Side-chain swaps in an antibody Fv against a Streptomyces DUF3052 protein

The starting design is a 226-residue antibody Fv, a heavy and a light variable domain, set against the DUF3052 domain-containing protein of Streptomyces longisporoflavus.

Target: MSETARQASSGRDLAERLGFEPSQTVLVFGRGGECDQALRASIEEVTGAEVVNEEYADAVDVVLLWWRRDDGDLRDTLTRAKESLADGGRIWLLTPKVEHDGYVDPSEINDSGQAAGLGQTSSITLTRNWLAACLQPPAVM

Starting design: VH: QVQLQQSGAELVRPGTSVKVSCKASGYTFSIFLIEWIKQRPGQGLEWIGVIFPGSGSTNYNEKFRVKATLTADKSSSTAYMQLSSLTSDDSAVYFCARGSFMYWGQGTLVTVSA VL: DIVMTQAAPSVPVTPGESVSISCRSSKSLLSDLGINYLFWFLQRPGQSPQVLIYRASKRFSGVPDRFSGSGSGTAFTLRISRVEAEDVGVYYCMQDEELPYTFGSGTRLEIK

Here is the predicted structure of the unmutated complex.
Amino acid sequence: MSETARQASSGRDLAERLGFEPSQTVLVFGRGGECDQALRASIEEVTGAEVVNEEYADAVDVVLLWWRRDDGDLRDTLTRAKESLADGGRIWLLTPKVEHDGYVDPSEINDSGQAAGLGQTSSITLTRNWLAACLQPPAVM
Amino acid sequence: QVQLQQSGAELVRPGTSVKVSCKASGYTFSIFLIEWIKQRPGQGLEWIGVIFPGSGSTNYNEKFRVKATLTADKSSSTAYMQLSSLTSDDSAVYFCARGSFMYWGQGTLVTVSA
Amino acid sequence: DIVMTQAAPSVPVTPGESVSISCRSSKSLLSDLGINYLFWFLQRPGQSPQVLIYRASKRFSGVPDRFSGSGSGTAFTLRISRVEAEDVGVYYCMQDEELPYTFGSGTRLEIK
Repeated sequence: MSETARQASSGRDLAERLGFEPSQTVLVFGRGGECDQALRASIEEVTGAEVVNEEYADAVDVVLLWWRRDDGDLRDTLTRAKESLADGGRIWLLTPKVEHDGYVDPSEINDSGQAAGLGQTSSITLTRNWLAACLQPPAVM
Repeated sequence: QVQLQQSGAELVRPGTSVKVSCKASGYTFSIFLIEWIKQRPGQGLEWIGVIFPGSGSTNYNEKFRVKATLTADKSSSTAYMQLSSLTSDDSAVYFCARGSFMYWGQGTLVTVSA
Repeated sequence: DIVMTQAAPSVPVTPGESVSISCRSSKSLLSDLGINYLFWFLQRPGQSPQVLIYRASKRFSGVPDRFSGSGSGTAFTLRISRVEAEDVGVYYCMQDEELPYTFGSGTRLEIK
């Protein structure tokens, strides 16, 4: 039985949940959780591109934003993340589940998103410890 | 526009080495993986391996681990594949492709002739 | 290694008609979340392969809708409706479920 086969299959699971596609560019921002390295590897396997940090100058297709309640002003951070997006891009906001330190109230996510000009389009449980909310700018006519 | 421009055809002797280049333009070279693929005339395609240009890390098809060496030069946005100890079985067209296989170079014909 | 089998080395077709090309894998390409890791490529004479379909059924940008992919697990089909002269070439399936990535032997589309 090949370890490569099982690792490749399980390694793409997180990226599949977040809807990553081949050739997408991904900026990762914030203090990653315990699954950060697994998520990055998962994304890179699907997209064929290494994830980038905030030093990357060009627009990206997806911003992954690790966020905990006390990490500052969510609205301001979402506004900066939105500025990094290419047309049709999205933000995945990663926050702790309610039973963990740094939980972010769903109403705060919605309010901060709207204040930054973003609508929440979906929310999923990413892992045992993390929720993921998808935020997008309004569609361009 | 994404473009991968490969070096020209090579005619080489058995037992020597050859180095094929793949110059990228139209995107940030260092963040996209480069795949290498072999096609013998009238035959199918074989995946050789992949290079991560940012780190220089590689992953090879075991069939090619001794045969092929993949490198990348970030300053020139160029990926390289070196084939060593050439035999007639190495005569093929070699392609580079950007990760996810969505963009391919034009191919480089390598002919190994005694 | 996963073996990819394209049983037909060539398939004749009359222009304007439809054709199907089959591909089988020695192991399932279906992920736990229901994604099939299979590509279809077309290589026209003298050209590089170009992607047509990824994830078994998704068309790459710019690929005409007369190309469609179907199947799951170990059996996959590429269908080409209303075949045109520009569709002549060799069609390859490829799995990217696990390393090493492997290709089928190709199916040549021939206009009669």

Every structure and binding outcome here is computed, not measured. Numbering runs sequentially along each chain rather than following an antibody scheme.

In CDR-H1, heavy I31 and L33 form main-chain hydrogen bonds with target E50 and G48, while heavy F32 rests against target S23, T25 and A49. Heavy S100 and M102 in CDR-H3 cover target P22. The light chain lays CDR-L1 along the target helix carrying R12, D13, E16 and R17, and CDR-L3 also holds target R12. Light Y54, R55 and K58 converge on target E21. Each variant is built on the best design so far, called the reference, and compared with it.

1. Heavy F52H replaces a CDR-H2 phenylalanine that only grazes target E50. Owing to this swap, the complex is predicted to weaken sharply. The variant cannot be placed reliably on the target, so there are no new contacts to read. The faint original contact does not explain so large a loss. The starting design remains the reference.

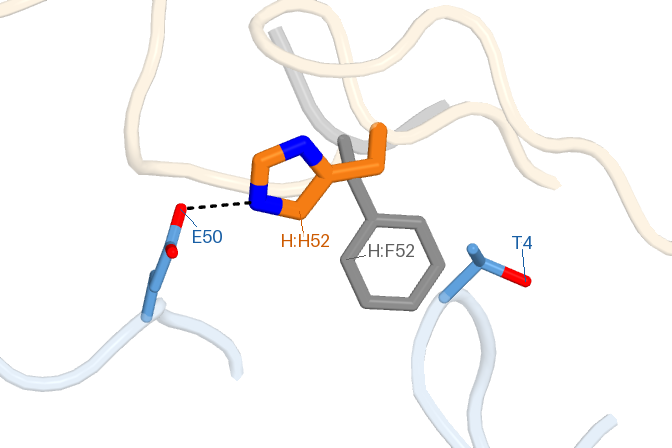
Heavy F52H near target T4 and E50, with the old side chain gray, the new one orange and the target's residues blue. Here and below, any dashes link polar atoms that lie close in one sampled model; the discussion ignores those that don't recur across predictions.

2. Light R55V replaces a CDR-L2 arginine that forms a salt bridge with target E21 and a hydrogen bond to the backbone of target F20. Given this swap, the model would expect greatly diminished binding. No dependable binding arrangement emerges. Valine is short and uncharged, and its side chain cannot donate a hydrogen bond, so it probably leaves this target loop without an anchor. The arginine stays.

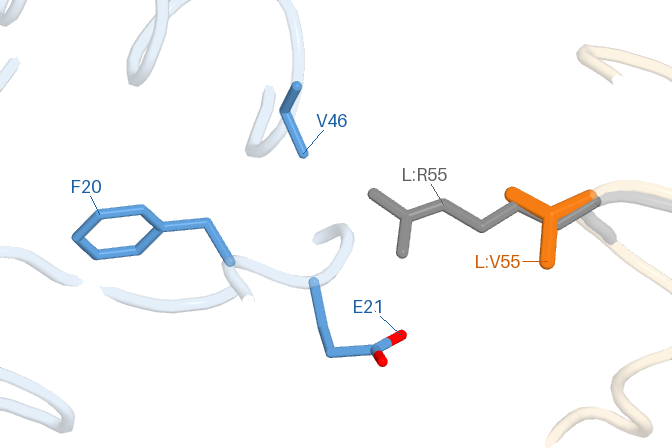
Light R55V, laid onto the earlier design's pose, with target F20, E21 and V46.

3. Light D96R reverses the charge of a CDR-L3 residue whose backbone hydrogen-bonds to target R12. In the model, this likely makes the Fv a looser binder than the reference. The arginine lies against target E45 and bonds to its backbone, and the link to target R12 goes. Light S31 and Y37 lose their hydrogen bonds to target E16, although light R55 gains a salt bridge there. A long, positive side chain near target R12 may unsettle the light chain's fit along the helix. The swap is dropped.

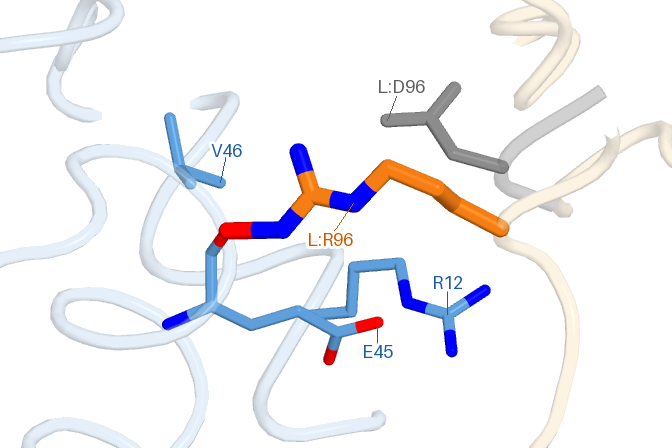
Light D96R with target R12, E45 and V46.

4. Heavy I31L/light Y37W changes both chains. Heavy I31 touches target V52 and Y56 alongside its main-chain bond to target E50; light Y37, in CDR-L1, lies against target R12 and E16 and hydrogen-bonds to the latter. Once the pair is introduced, the modelled interaction weakens. Leucine keeps the main-chain bond but loses target V52. Tryptophan keeps the tyrosine's contacts and adds target V46, yet light E97 loses its salt bridge and backbone bond to target R12. The larger ring may disturb that arginine, but the effects of the swaps cannot be separated. Neither is kept.

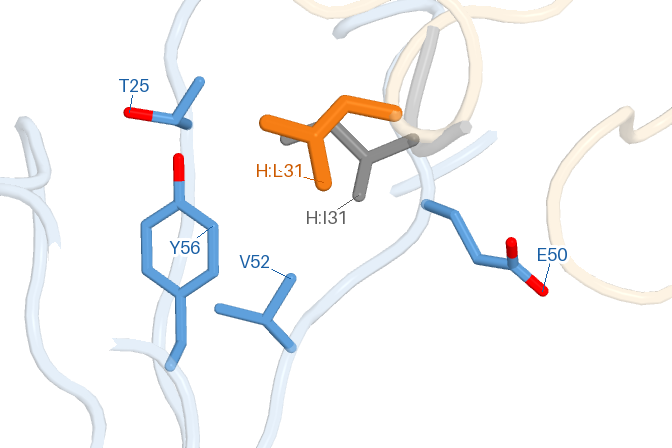
Heavy I31L with target T25, E50, V52 and Y56.

5. Heavy F52R returns to the CDR-H2 phenylalanine that skims target E50. As a result of this swap, predicted affinity increases. The arginine lies against target E44 and forms a salt bridge with it, and heavy L33 now touches that glutamate too. Length and a dependable positive charge probably let arginine use an acidic site that phenylalanine and the shorter, mostly neutral histidine cannot. This variant becomes the reference.

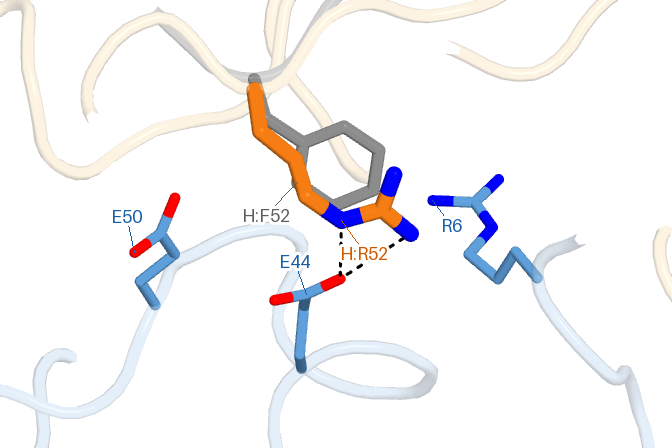
Heavy F52R with target R6, E44 and E50.

6. Heavy T28V replaces a CDR-H1 threonine that, in the reference, both touches and hydrogen-bonds to target Y56. Logged against the reference, the prediction is roughly equivalent. Valine has nearly the same shape and stays against the ring, though without the hydrogen bond. The threonine hydroxyl therefore seems to add little. With nothing gained, threonine stays.

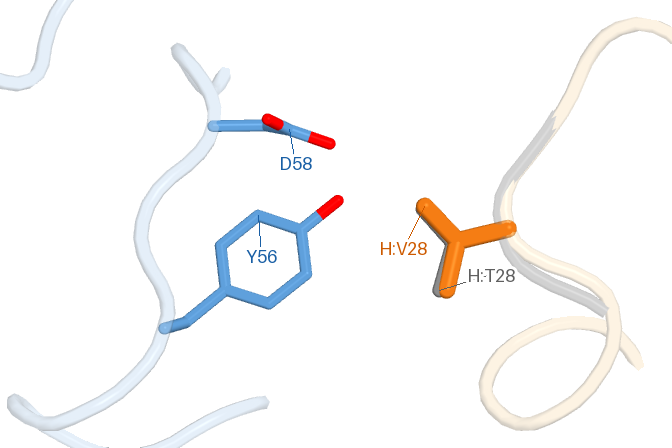
Heavy T28V with target Y56 and D58.

7. Heavy G99H adds a side chain to a CDR-H3 glycine in glancing contact with target S23, T47 and G48. Owing to this swap, the computed complex weakens. Histidine meets target G48, but neighboring heavy S100 loses its hydrogen bond to target S23, and heavy L33 and R52 no longer sit snugly against target E44. Added bulk probably nudges the surrounding loops out of position. The swap is discarded.

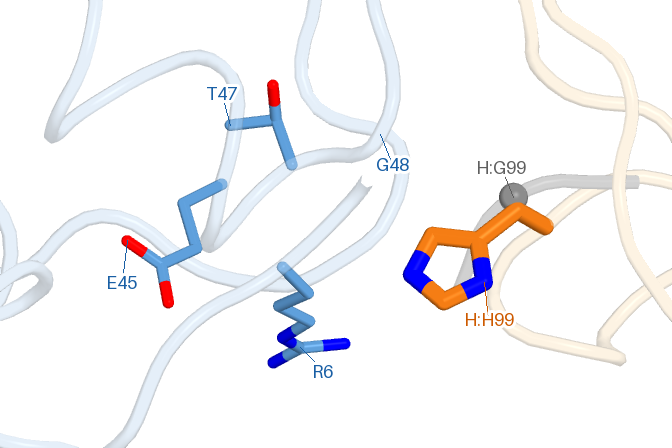
Heavy G99H with target R6, E45, T47 and G48.

8. Light Y101E replaces a CDR-L3 tyrosine that, in the reference, lies against target R6 and hydrogen-bonds to it. Given this swap, the model would expect much poorer binding. It finds no trustworthy placement for the Fv. Glutamate could in principle pair with arginine, but the broad aromatic ring may matter more, either against the target or in supporting the binder's own loops. Tyrosine is retained.

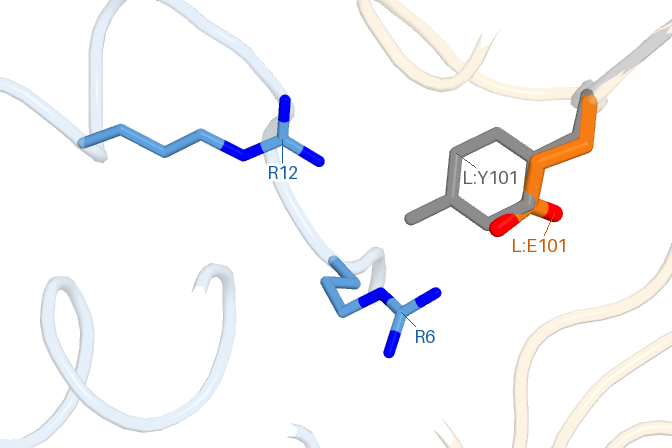
Light Y101E, laid onto the earlier design's pose, with target R6 and R12.

9. Heavy G99L puts a branched hydrophobic side chain on the glycine that brushes target S23, T47 and G48. By prediction, this likely makes the Fv a far looser binder than the reference. The resulting pose is too uncertain to interpret. Since histidine and leucine both fare badly despite their different chemistry, the position probably lacks room or needs a backbone shape that glycine allows. Glycine stays.

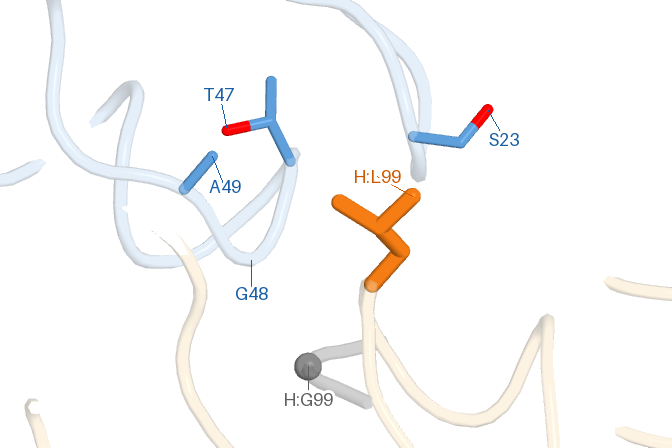
Heavy G99L with target S23, T47, G48 and A49.

10. Heavy T58V/S100M changes a CDR-H2 threonine with no consistent target contact and a CDR-H3 serine that touches target P22 and hydrogen-bonds to target S23. Once both swaps are introduced, the predicted interaction strengthens. Methionine gives up the hydrogen bond but stretches from target P22 to T47 and G48, and light L33 picks up contact with target R17. The valine makes no lasting contact. Broader nonpolar coverage by methionine is a plausible reason, though an indirect effect of valine cannot be excluded. Both swaps enter the reference.

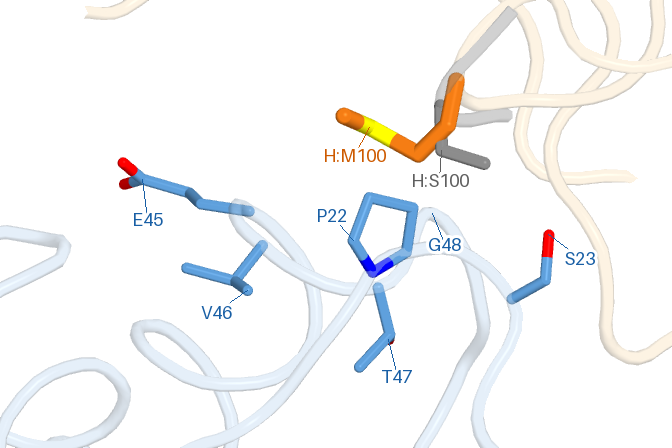
Heavy S100M with target P22, S23 and E45 through G48.

11. Heavy S30Y/I31A alters adjacent CDR-H1 residues. The serine hardly reaches target E50, while the isoleucine bonds to it through the main chain and touches target V52 and Y56. With these swaps, computed affinity holds about level. Alanine keeps only the main-chain bond, and the new tyrosine takes over contact with target Y56. Heavy T28 gains a hydrogen bond to target D58, and the backbone of heavy G54 gains one to target E50. Gains and losses may simply cancel. The reference is unchanged.

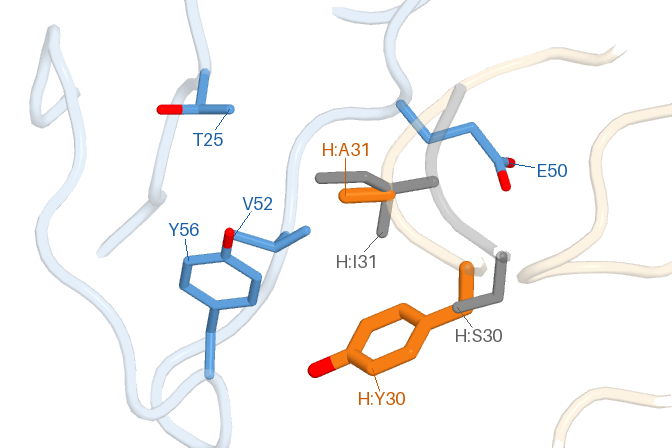
Heavy S30Y/I31A with target T25, E50, V52 and Y56.

12. Light R55I again replaces the arginine that holds target E21 and the backbone of target F20. Logged against the reference, predicted binding is far worse. Isoleucine makes only marginal contact with target E16, and the Fv shifts: heavy M100 loses target T47 and G48, and heavy M102 loses target P22. As with valine, a branched hydrocarbon cannot supply the polar links, which appear to help position the heavy chain as well. The swap is rejected.

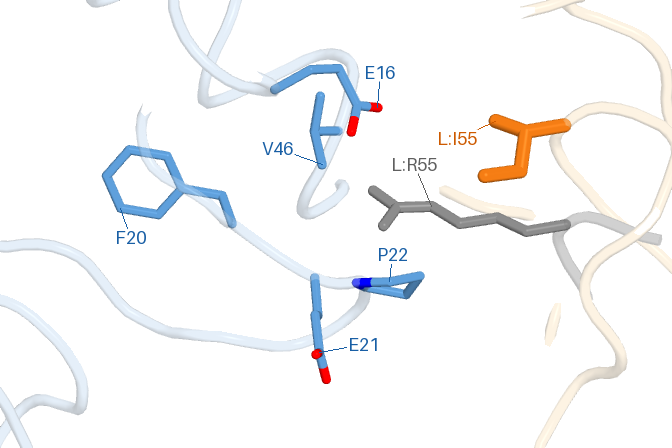
Light R55I with target E16, F20, E21, P22 and V46.

13. Heavy M100E puts a charge in place of the methionine spanning target P22, T47 and G48. Owing to this swap, the complex is expected to weaken. Glutamate stays against target P22 and touches and hydrogen-bonds to target S23, but leaves target T47 and G48. Heavy F32 loses target T25. Light D96 gains a salt bridge with target R12, while light D32 comes close to the like-charged target D13. Serine also bonded to target S23, so nonpolar coverage seems worth more here than that bond. Methionine stays.

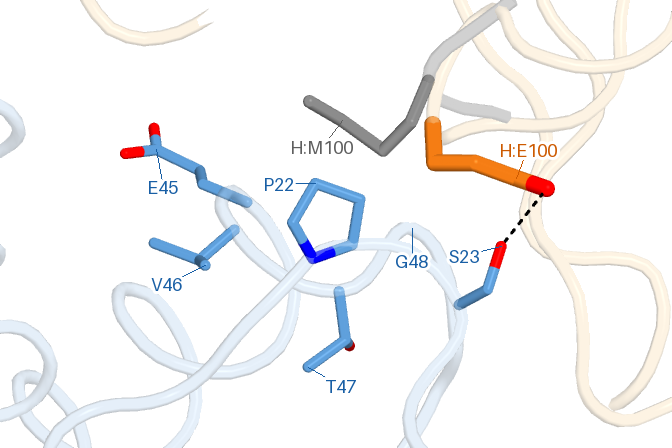
Heavy M100E with target P22, S23 and E45 through G48.

14. Heavy L33Q replaces a CDR-H1 leucine that touches target E44 and shares a main-chain hydrogen bond with target G48. Given this swap, the model would expect improved binding. Glutamine keeps that bond and settles against target G48 instead of E44. Meanwhile heavy R52 loses its salt bridge to target E44, and heavy M100 loses target T47. A polar amide may suit this backbone-rich surface better than leucine, but the contacts alone do not explain the gain. This variant becomes the reference.

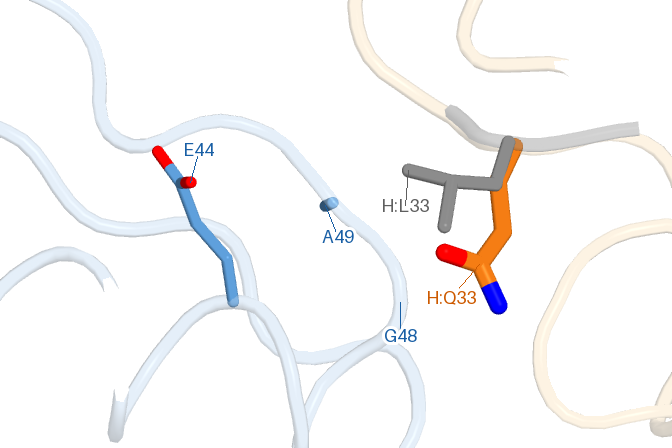
Heavy L33Q with target E44, G48 and A49.

15. Light I35V/E97L changes a CDR-L1 isoleucine resting on target E16 and a CDR-L3 glutamate that holds target R12 by a salt bridge and a backbone hydrogen bond. In the model, the pair likely leaves the Fv neither appreciably tighter nor looser than the reference. Valine still reaches target E16, and leucine keeps the backbone bond without the salt bridge. That charge pair may be dispensable, unless the swaps offset each other. Neither is carried forward.

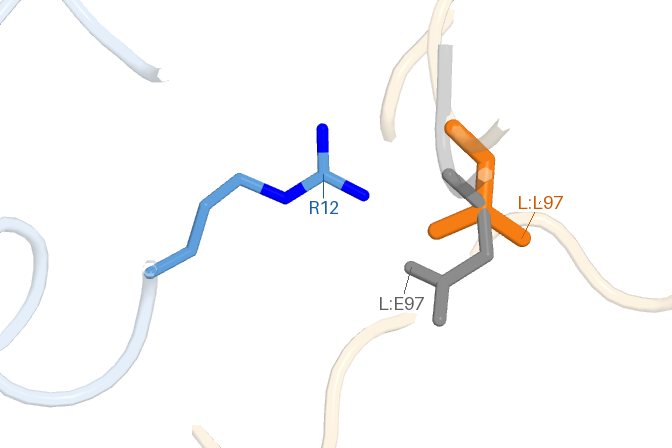
Light E97L with target R12.

The best design overall is variant 14, which carries heavy L33Q/F52R/T58V/S100M and the original light chain. Its predicted binding is far better than that of the start, and its interface is modelled with confidence.

Final design: VH: QVQLQQSGAELVRPGTSVKVSCKASGYTFSIFQIEWIKQRPGQGLEWIGVIRPGSGSVNYNEKFRVKATLTADKSSSTAYMQLSSLTSDDSAVYFCARGMFMYWGQGTLVTVSA VL: DIVMTQAAPSVPVTPGESVSISCRSSKSLLSDLGINYLFWFLQRPGQSPQVLIYRASKRFSGVPDRFSGSGSGTAFTLRISRVEAEDVGVYYCMQDEELPYTFGSGTRLEIK

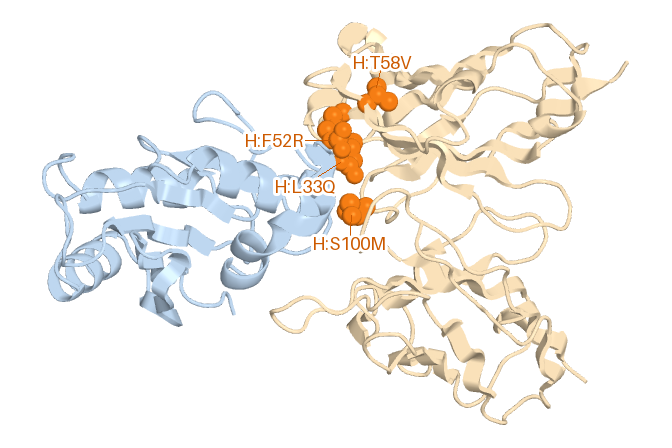
The whole final complex, with the target pale blue, the binder pale orange and the side chains of heavy L33Q/F52R/T58V/S100M as orange spheres.

The predictions favor a binder that meets the target's charged patches with polar side chains and its exposed loop backbone with main-chain hydrogen bonds. On the light chain, the clearest preference is arginine at 55, bonded to the backbone of target F20 and joining light Y54 and K58 around target E21. Light S31, L33, I35 and Y37 surround target E16 with hydroxyls and nonpolar surface, and the backbones of light D96 and E97 hold target R12.

On the heavy chain, positions 31 and 33 pair their backbones with target E50 and G48, with aromatic heavy F32 between them. The predictions favor glutamine over leucine at heavy 33, glycine at heavy 99, and flexible, nonpolar methionine at heavy 100, which covers target P22 together with heavy M102. Arginine is the best of the residues tried at heavy 52, although its salt bridge to target E44 does not survive in the final design. Heavy V58 is never tested alone. Heavy 28, 30 and 31 and light 35 and 97 allow some change, in the combinations that came out level.

The predictions argue against branched hydrophobic residues at light 55, bulk at heavy 99, histidine at heavy 52, arginine at light 96, glutamate at heavy 100 or light 101, and the combination heavy I31L/light Y37W.